A nanobody against a bacterial GIY-YIG domain-containing protein

The starting design was a nanobody that lay across helices and strands of a bacterial GIY-YIG domain-containing protein, touching it with all three CDR loops and some framework. Every structure here, like every gain, loss or tie, was computed rather than measured.

Target sequence: MRRYTYYIYILASPSGTLYIGVTNHLRRRVWQHKMKLIEGFTKKYNCTRLVYYEEFHDINEAIRREKQLKNWSRKKKEILIAQMNSEWIDIAQDIWPVR

Starting design: QVQLVESGGGLVQPGGSLRLSCVASGFSLSTFIAFVMGWFRQAPGKEREGLSRIQIGIDGFTSYSDSVKGRFTISRDNAKNTVYLQMNSLKPEDTAVYYCARSSLFNFNPEDYAYWGQGTQVTVSS

This is the structural model for those sequences.
Amino acid sequence: MRRYTYYIYILASPSGTLYIGVTNHLRRRVWQHKMKLIEGFTKKYNCTRLVYYEEFHDINEAIRREKQLKNWSRKKKEILIAQMNSEWIDIAQDIWPVR
Amino acid sequence: QVQLVESGGGLVQPGGSLRLSCVASGFSLSTFIAFVMGWFRQAPGKEREGLSRIQIGIDGFTSYSDSVKGRFTISRDNAKNTVYLQMNSLKPEDTAVYYCARSSLFNFNPEDYAYWGQGTQVTVSS
Repeated sequence: MRRYTYYIYILASPSGTLYIGVTNHLRRRVWQHKMKLIEGFTKKYNCTRLVYYEEFHDINEAIRREKQLKNWSRKKKEILIAQMNSEWIDIAQDIWPVR
Repeated sequence: QVQLVESGGGLVQPGGSLRLSCVASGFSLSTFIAFVMGWFRQAPGKEREGLSRIQIGIDGFTSYSDSVKGRFTISRDNAKNTVYLQMNSLKPEDTAVYYCARSSLFNFNPEDYAYWGQGTQVTVSS
């Protein structure tokens, strides 16, 4: 049985500007943002630090979560990020294969 | 000390229903600190499988695996410090030990859950 995995993710700029996205390939999408291969907000504001992500097996749940997060206050987003990453370090290496 | 204790398992016929309970101690579900509670199961000879999860401390967002979506419902009662799994339309394939767990990550990967209960057996058989 083939299982599809979807992610919501949050990128931060050095100044703390946040970007929220959804993808079915978290590693590749984060890499594309870091290499500035995607035109738009993250390239313009240098949002390349991965600070948070959530895994889903249903695209509709991932989309609903993304829309919810985009409507949240900055404070609510910060509380959510602290759940996983209170220091706001770049956690991209946690999603890369060790080998 | 964090403890999770599951109950409500048992023997049930196909098509039946059970409600599992997970009583938490050592921490509170009534909190502004964000974390995740989840339900998992493990059948003999199979890997532990994530079934459902609920966001605590923010908004109560719930999520389900495809294998149980539409049949199982996660909920909580903060006053009783308890998380529930309502299981409807049970099938023989649902036979497993069911576990409650806590994580700081909103995913279904068992390796990301730091605290686990002892489990409760659910058997679906005619």

Residues are numbered sequentially along each chain, without an antibody scheme. In CDR2, Ile58, Asp59 and Phe61 covered a surface that included target Phe56, Arg65, Trp72 and Ile79, while binder Arg53 and Gln55 supplied hydrogen bonds. CDR1 met target Gln83. CDR3 ran along target Glu54 to His57 and also reached target Met84. Framework residues Ser63, Tyr64 and Lys69 gathered around target Glu61. Each mutant was made from the best design so far, the incumbent, and compared with it.

Ser104→Arg, in CDR3, left computed binding about level. The serine had only grazed target Gln83 and Met84, whereas the arginine made a backbone hydrogen bond to the first and bonded to the backbone of the second. These bonds may have only repaid the cost of ordering a long, well-hydrated side chain. The starting design remained the incumbent.

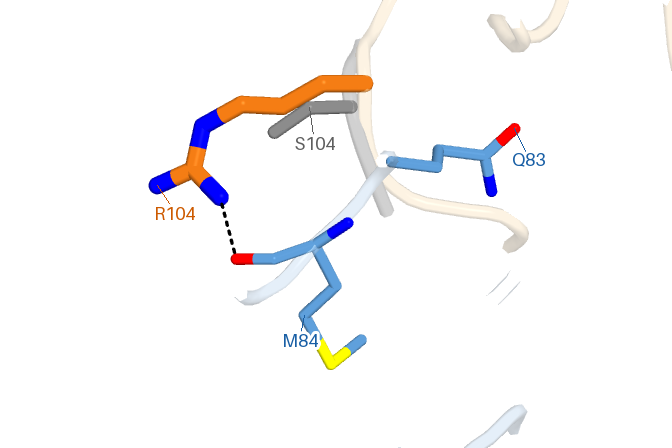
Ser104→Arg beside target Gln83 and Met84, with the old side chain in gray, the new one in orange and target residues in blue. Only one of the repeated predictions is pictured each time, with dashes for its possible hydrogen bonds; the discussion ignores those that don't recur across predictions.

Asn107→His, also in CDR3, was expected to be neutral. The asparagine had rested against target Glu55, and the histidine ring extended that contact to target Tyr53 and Glu54. Binder Ser104 also gained a backbone hydrogen bond to target Gln83. Touching more of the target brought no clear advantage, and the asparagine stayed.

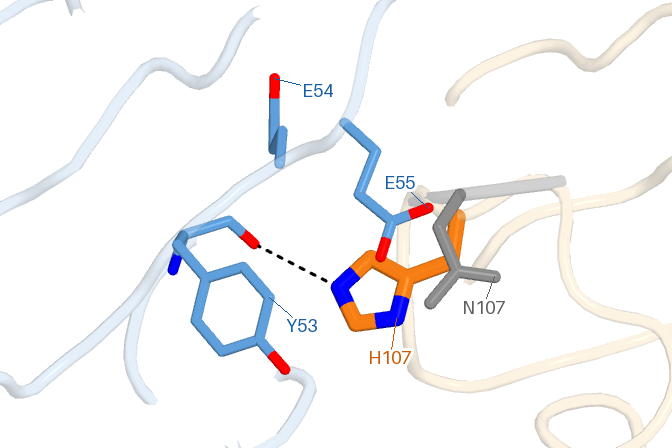
Asn107→His with target Tyr53, Glu54 and Glu55.

With Ile58→Lys, in CDR2, computed binding went down sharply. The isoleucine had sat against a hydrophobic patch of target Trp72, Ile79 and Leu80, and the mutant could not be placed reliably on the target. A charged amine is probably a poor match for that patch, particularly with target Lys76 nearby.

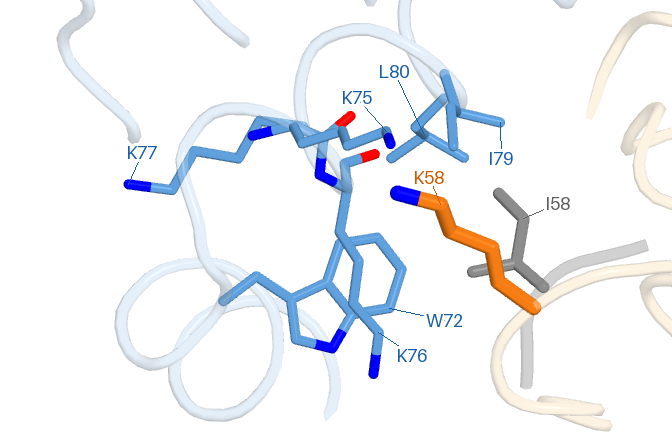
Ile58→Lys overlaid on the earlier pose, with target Trp72, Lys76, Ile79 and Leu80.

Next door, Asp59→Ser was expected to hurt severely. The aspartate had formed a salt bridge with target Arg65, hydrogen-bonded to target Gln68 and leaned on target Trp72. No dependable pose emerged with serine, which plausibly lacked both the charge and the reach to serve these partners.

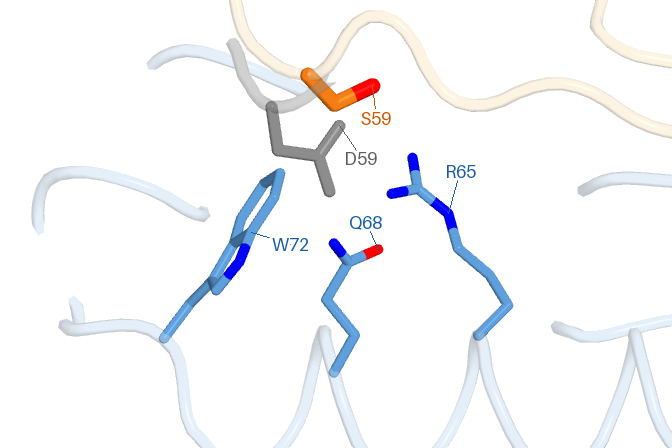
Asp59→Ser with target Arg65, Gln68 and Trp72.

Ile58→Trp sent computed binding far down. The isoleucine's fit against target Trp72, Ile79 and Leu80 gave way to an uncertain placement of the nanobody. Tryptophan is largely hydrophobic, so the likely difficulty was size: a broad, rigid ring system needs much more room than a branched aliphatic chain.

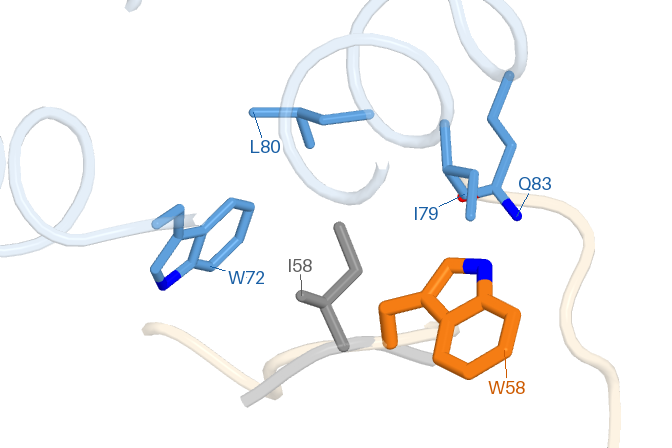
Ile58→Trp with target Trp72, Ile79, Leu80 and Gln83.

Further along CDR2, Phe61→Arg was expected to do great harm. The phenyl ring had lain against target Phe56 and Arg65, and the mutant had no well-defined position. The swap removed an aromatic partner for both and would have brought one positive charge close to another, either of which could account for the loss.

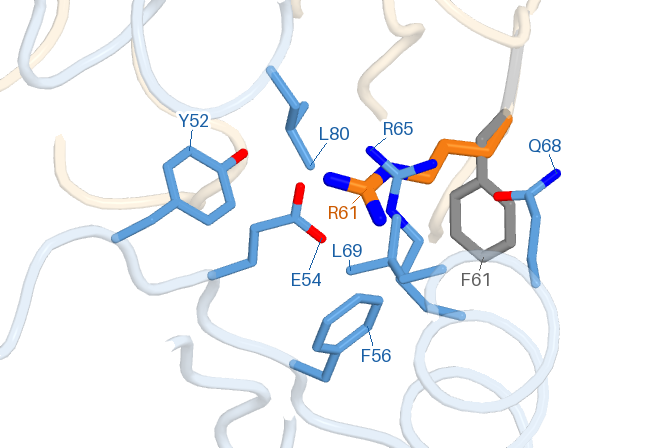
Phe61→Arg overlaid on the earlier pose, with target residues including Phe56, Arg65 and Gln68.

With Ile58→Val, computed binding went up. Valine, shorter by one carbon, kept the contacts with target Trp72 and Ile79, gave up target Leu80 and added a backbone hydrogen bond to target Lys76. Binder Ala34 also came against target Ile79. The smaller branched side chain may have let the loops settle closer while still suiting the hydrophobic patch. This mutant became the incumbent.

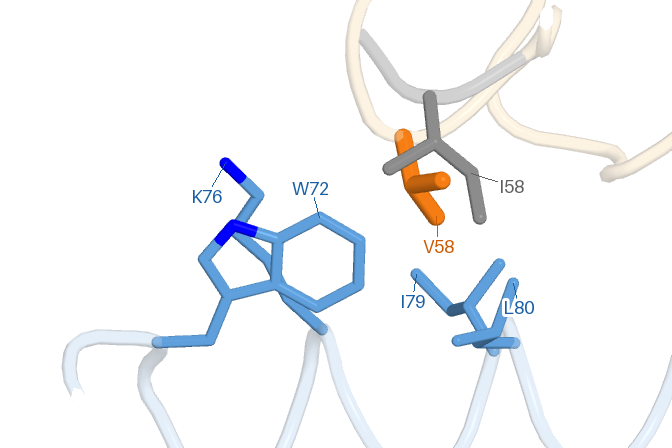
Ile58→Val with target Trp72, Lys76, Ile79 and Leu80.

In CDR3, Leu105→Gly lowered computed binding steeply. The leucine had made a nonpolar contact with target Met84, and without it no trustworthy complex was obtained. Glycine offers no side chain to cover the methionine and also loosens the backbone, so both packing and loop shape may have suffered.

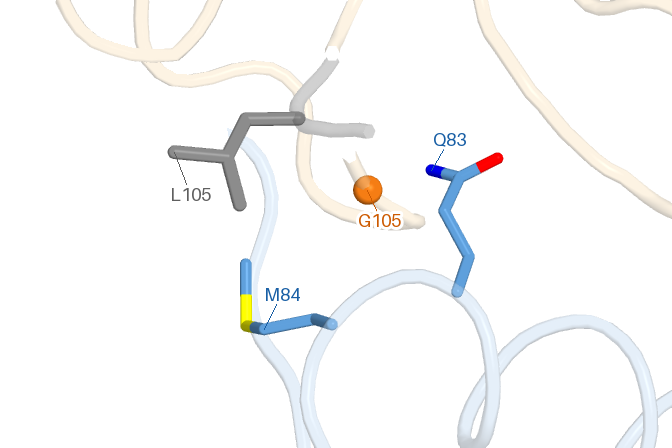
Leu105→Gly overlaid on the earlier pose, with target Gln83 and Met84.

Phe108→Leu, in the same loop, was expected to hurt badly. The phenylalanine had rested on target His57, while the leucine mutant's placement was unresolved. Because leucine preserves hydrophobic character, the result suggests that the size or flat face of the ring mattered, whether against the histidine or within the loop itself.

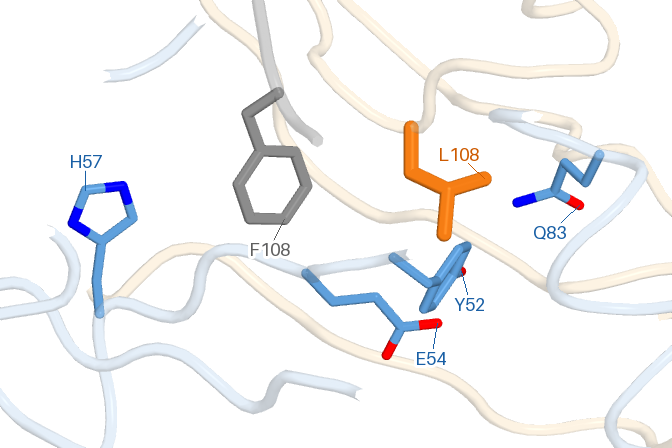
Phe108→Leu overlaid on the earlier pose, with target Tyr52, Glu54, His57 and Gln83.

For Phe61→Tyr, computed binding dropped a long way. In the incumbent, this CDR2 ring lay among target Phe56, Arg64 and Arg65, and one added hydroxyl was enough to leave the pose in doubt. The site may have had no room for that group, or no partner to replace the water it would shed.

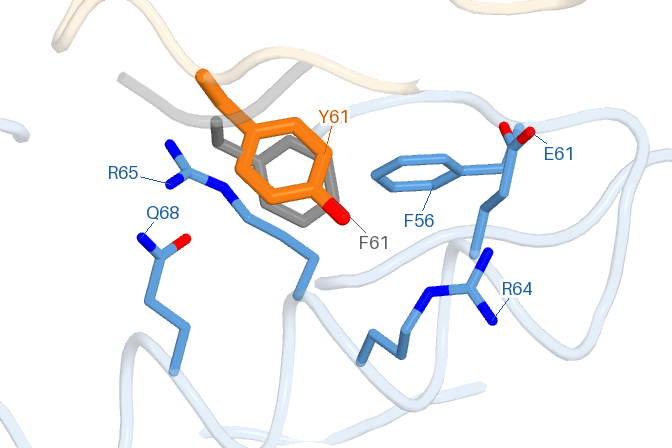
Phe61→Tyr with target Phe56, Glu61, Arg64, Arg65 and Gln68.

Asp59→Phe was expected to hurt greatly. A phenyl ring could in principle pair with target Trp72, but it cannot reproduce the aspartate's salt bridge to target Arg65 or hydrogen bond to target Gln68, and no reliable arrangement was found. Together with the serine mutant, this pointed to a need for negative charge at the position.

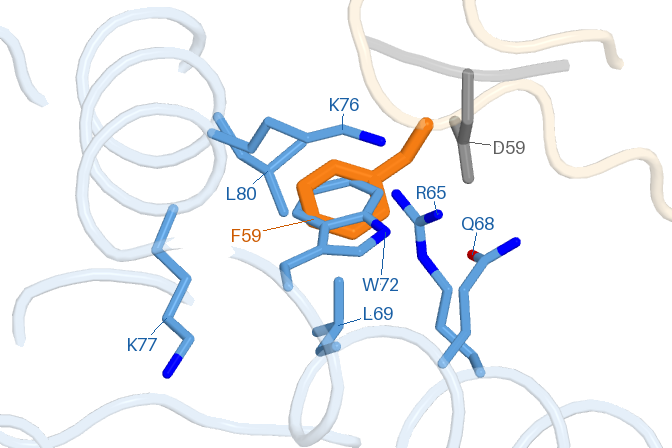
Asp59→Phe overlaid on the earlier pose, with target Arg65, Gln68, Trp72 and Lys76.

In CDR1, Phe32→Pro raised computed binding by a wide margin. Both residues only brushed target Ile79, so direct contact does not explain the gain. Elsewhere, binder Asp59 traded its bonds with target Arg65 and Gln68 for a hydrogen bond to target Trp72 and a salt bridge and packing with target Lys76. Proline restricts the backbone and may have held CDR1 in a favorable shape. The new incumbent carried Pro32 along with Val58.

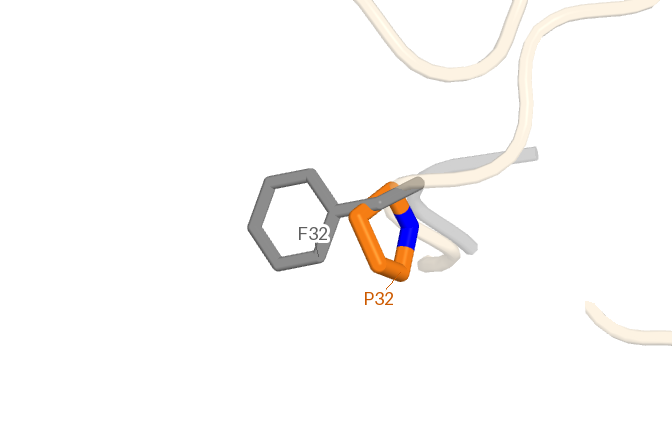
Phe32→Pro, with no target residue near enough to be drawn.

Phe35→Leu, also in CDR1, brought computed binding down heavily. The backbone hydrogen bond from this position to target Gln83 survived. Binder Asp59 returned from target Lys76 to target Arg65 and Gln68, and binder Val58 regained its backbone bond to target Lys76, which the incumbent lacked. These shifts give no clear reason for so large a loss. The ring may instead have supported the nanobody's own loops.

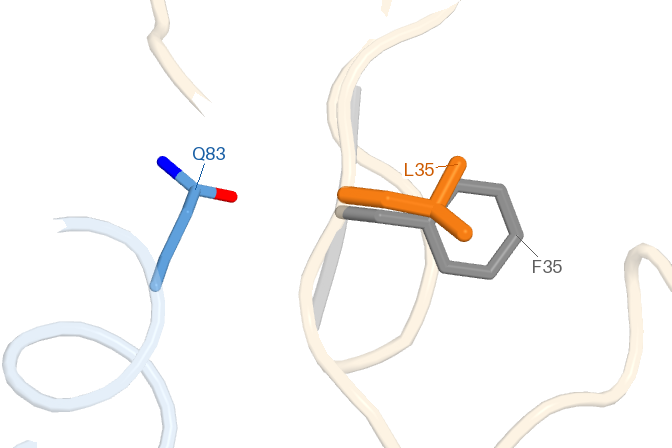
Phe35→Leu with target Gln83.

Phe106→Ala, in CDR3, was expected to help. The phenylalanine had touched target Glu54 and Phe56. Alanine kept the first contact and recovered a backbone-to-backbone hydrogen bond with target Glu55, present in the starting design but absent from the incumbent. Binder Ser63 now met target Phe56, binder Val58 bonded to target Lys76, and binder Asp59 exchanged its bonds to target Trp72 and Lys76 for the salt bridge with target Arg65. Removing bulk probably eased the loop's approach to the target strand. Since the Asp59 salt bridge had moved the same way with Phe35→Leu, its choice of partner seemed a poor guide to outcome. Ala106 joined the incumbent.

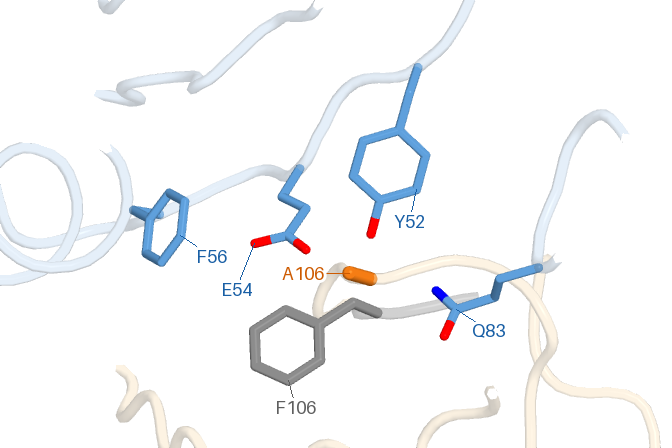
Phe106→Ala with target Tyr52, Glu54, Phe56 and Gln83.

With Gln55→Met, in CDR2, computed binding fell drastically. The glutamine had hydrogen-bonded to both target Arg65 and Gln83, and the mutant yielded no convincing pose. Methionine has a similar length but no amide, which suggests that filling the space was insufficient without the hydrogen bonds.

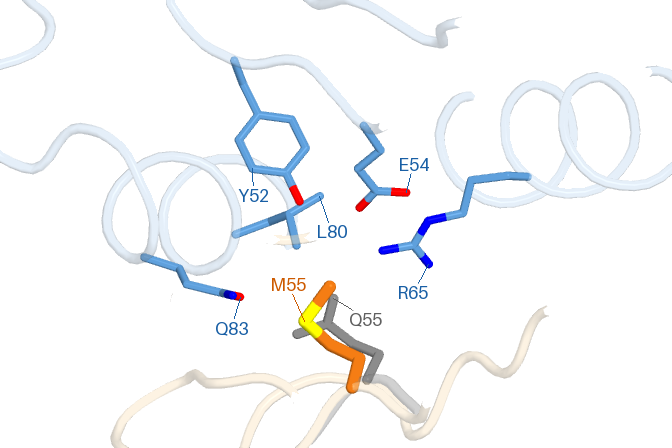
Gln55→Met with target Tyr52, Glu54, Arg65, Leu80 and Gln83.

Ala34→Asp, in CDR1, was expected to be very damaging. The alanine's methyl group had nestled against target Ile79 and Gln83, and with aspartate the nanobody's position became uncertain. A larger, charged group would probably have had to lose water beside the isoleucine with little compensation.

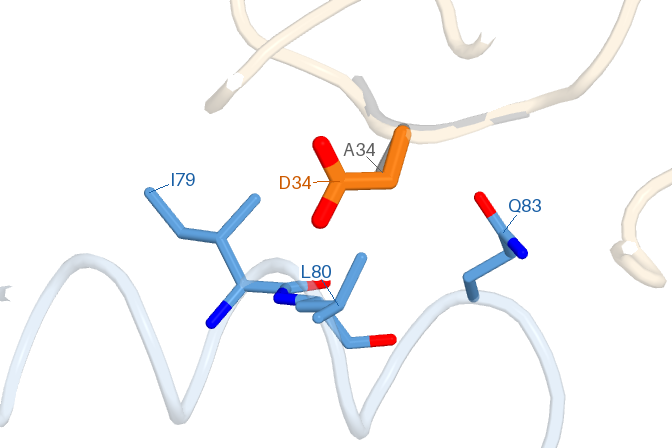
Ala34→Asp overlaid on the earlier pose, with target Ile79, Leu80 and Gln83.

Gln55→Thr took computed binding far below the incumbent's. Threonine scarcely reached target Arg65, Leu80 and Gln83, and made neither of the glutamine's hydrogen bonds. Binder Ala34 also parted from target Ile79, binder Phe61 from target Glu61, and binder Ser104 lost a backbone bond to target Gln83. Methionine had offered length without the amide and threonine polarity without length, so the position appeared to need both reach and hydrogen bonding.

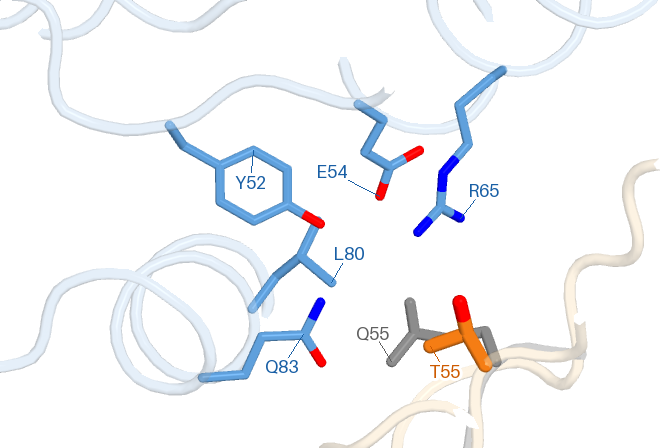
Gln55→Thr with target Tyr52, Glu54, Arg65, Leu80 and Gln83.

Arg53→Thr, in CDR2, was expected to hurt a great deal. The arginine had donated a hydrogen bond to the backbone of target Glu55, and the mutant could not be positioned with any assurance. Threonine was presumably too short to span the gap to that strand.

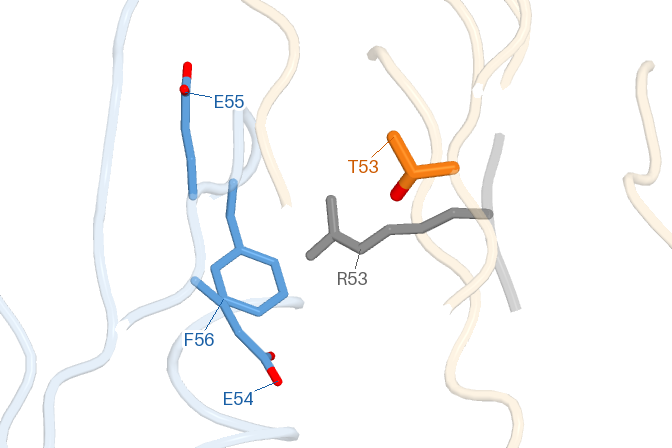
Arg53→Thr with target Glu54, Glu55 and Phe56.

The best design of the series was Phe32→Pro/Ile58→Val/Phe106→Ala. Its computed binding stood far above that of the starting design, and its interface was predicted with confidence.

Final design: QVQLVESGGGLVQPGGSLRLSCVASGFSLSTPIAFVMGWFRQAPGKEREGLSRIQIGVDGFTSYSDSVKGRFTISRDNAKNTVYLQMNSLKPEDTAVYYCARSSLANFNPEDYAYWGQGTQVTVSS

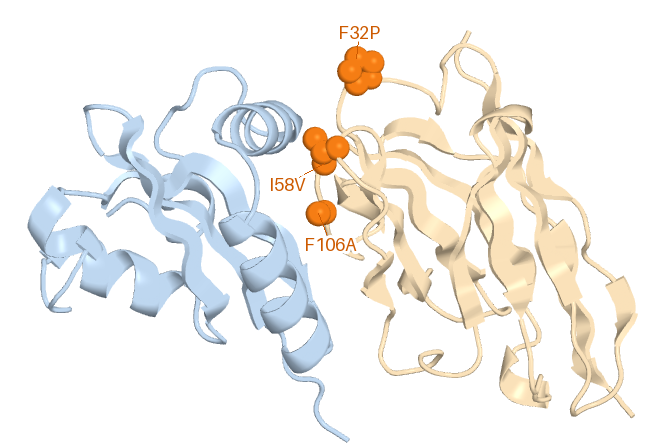
The final complex, with the target in pale blue, the binder in pale orange and the side chains that differ from the start as orange spheres.

Against this target, the predictions favored an interface centered on a closely fitted CDR2. Binder position 58 did best with a small, branched hydrophobic residue against target Trp72 and Ile79. Position 59 favored aspartate within reach of target Arg65 or Lys76, and position 61 an unsubstituted phenyl ring against target Phe56 and Arg65. Long polar side chains were preferred at binder Gln55, linking target Arg65 and Gln83, and at binder Arg53, reaching the backbone of target Glu55. The framework contacts with target Asp58 and Glu61 were present in the final design but were never varied.

Around that center, the predictions favored proline at 32, alanine at 34 and phenylalanine at 35 in CDR1. In CDR3 they favored leucine at 105 against target Met84, a small residue at 106 with its backbone paired to the target strand, and an aromatic ring at 108 against target His57. Binder positions 104 and 107 accepted the larger polar residues tried, without benefit. The changes to avoid, by the same estimates, were lysine or great bulk at 58, an acid at 34, a charge or hydroxyl at 61, loss of the acid at 59 or the amide at 55, and trimming of the side chains at 35, 53, 105 and 108.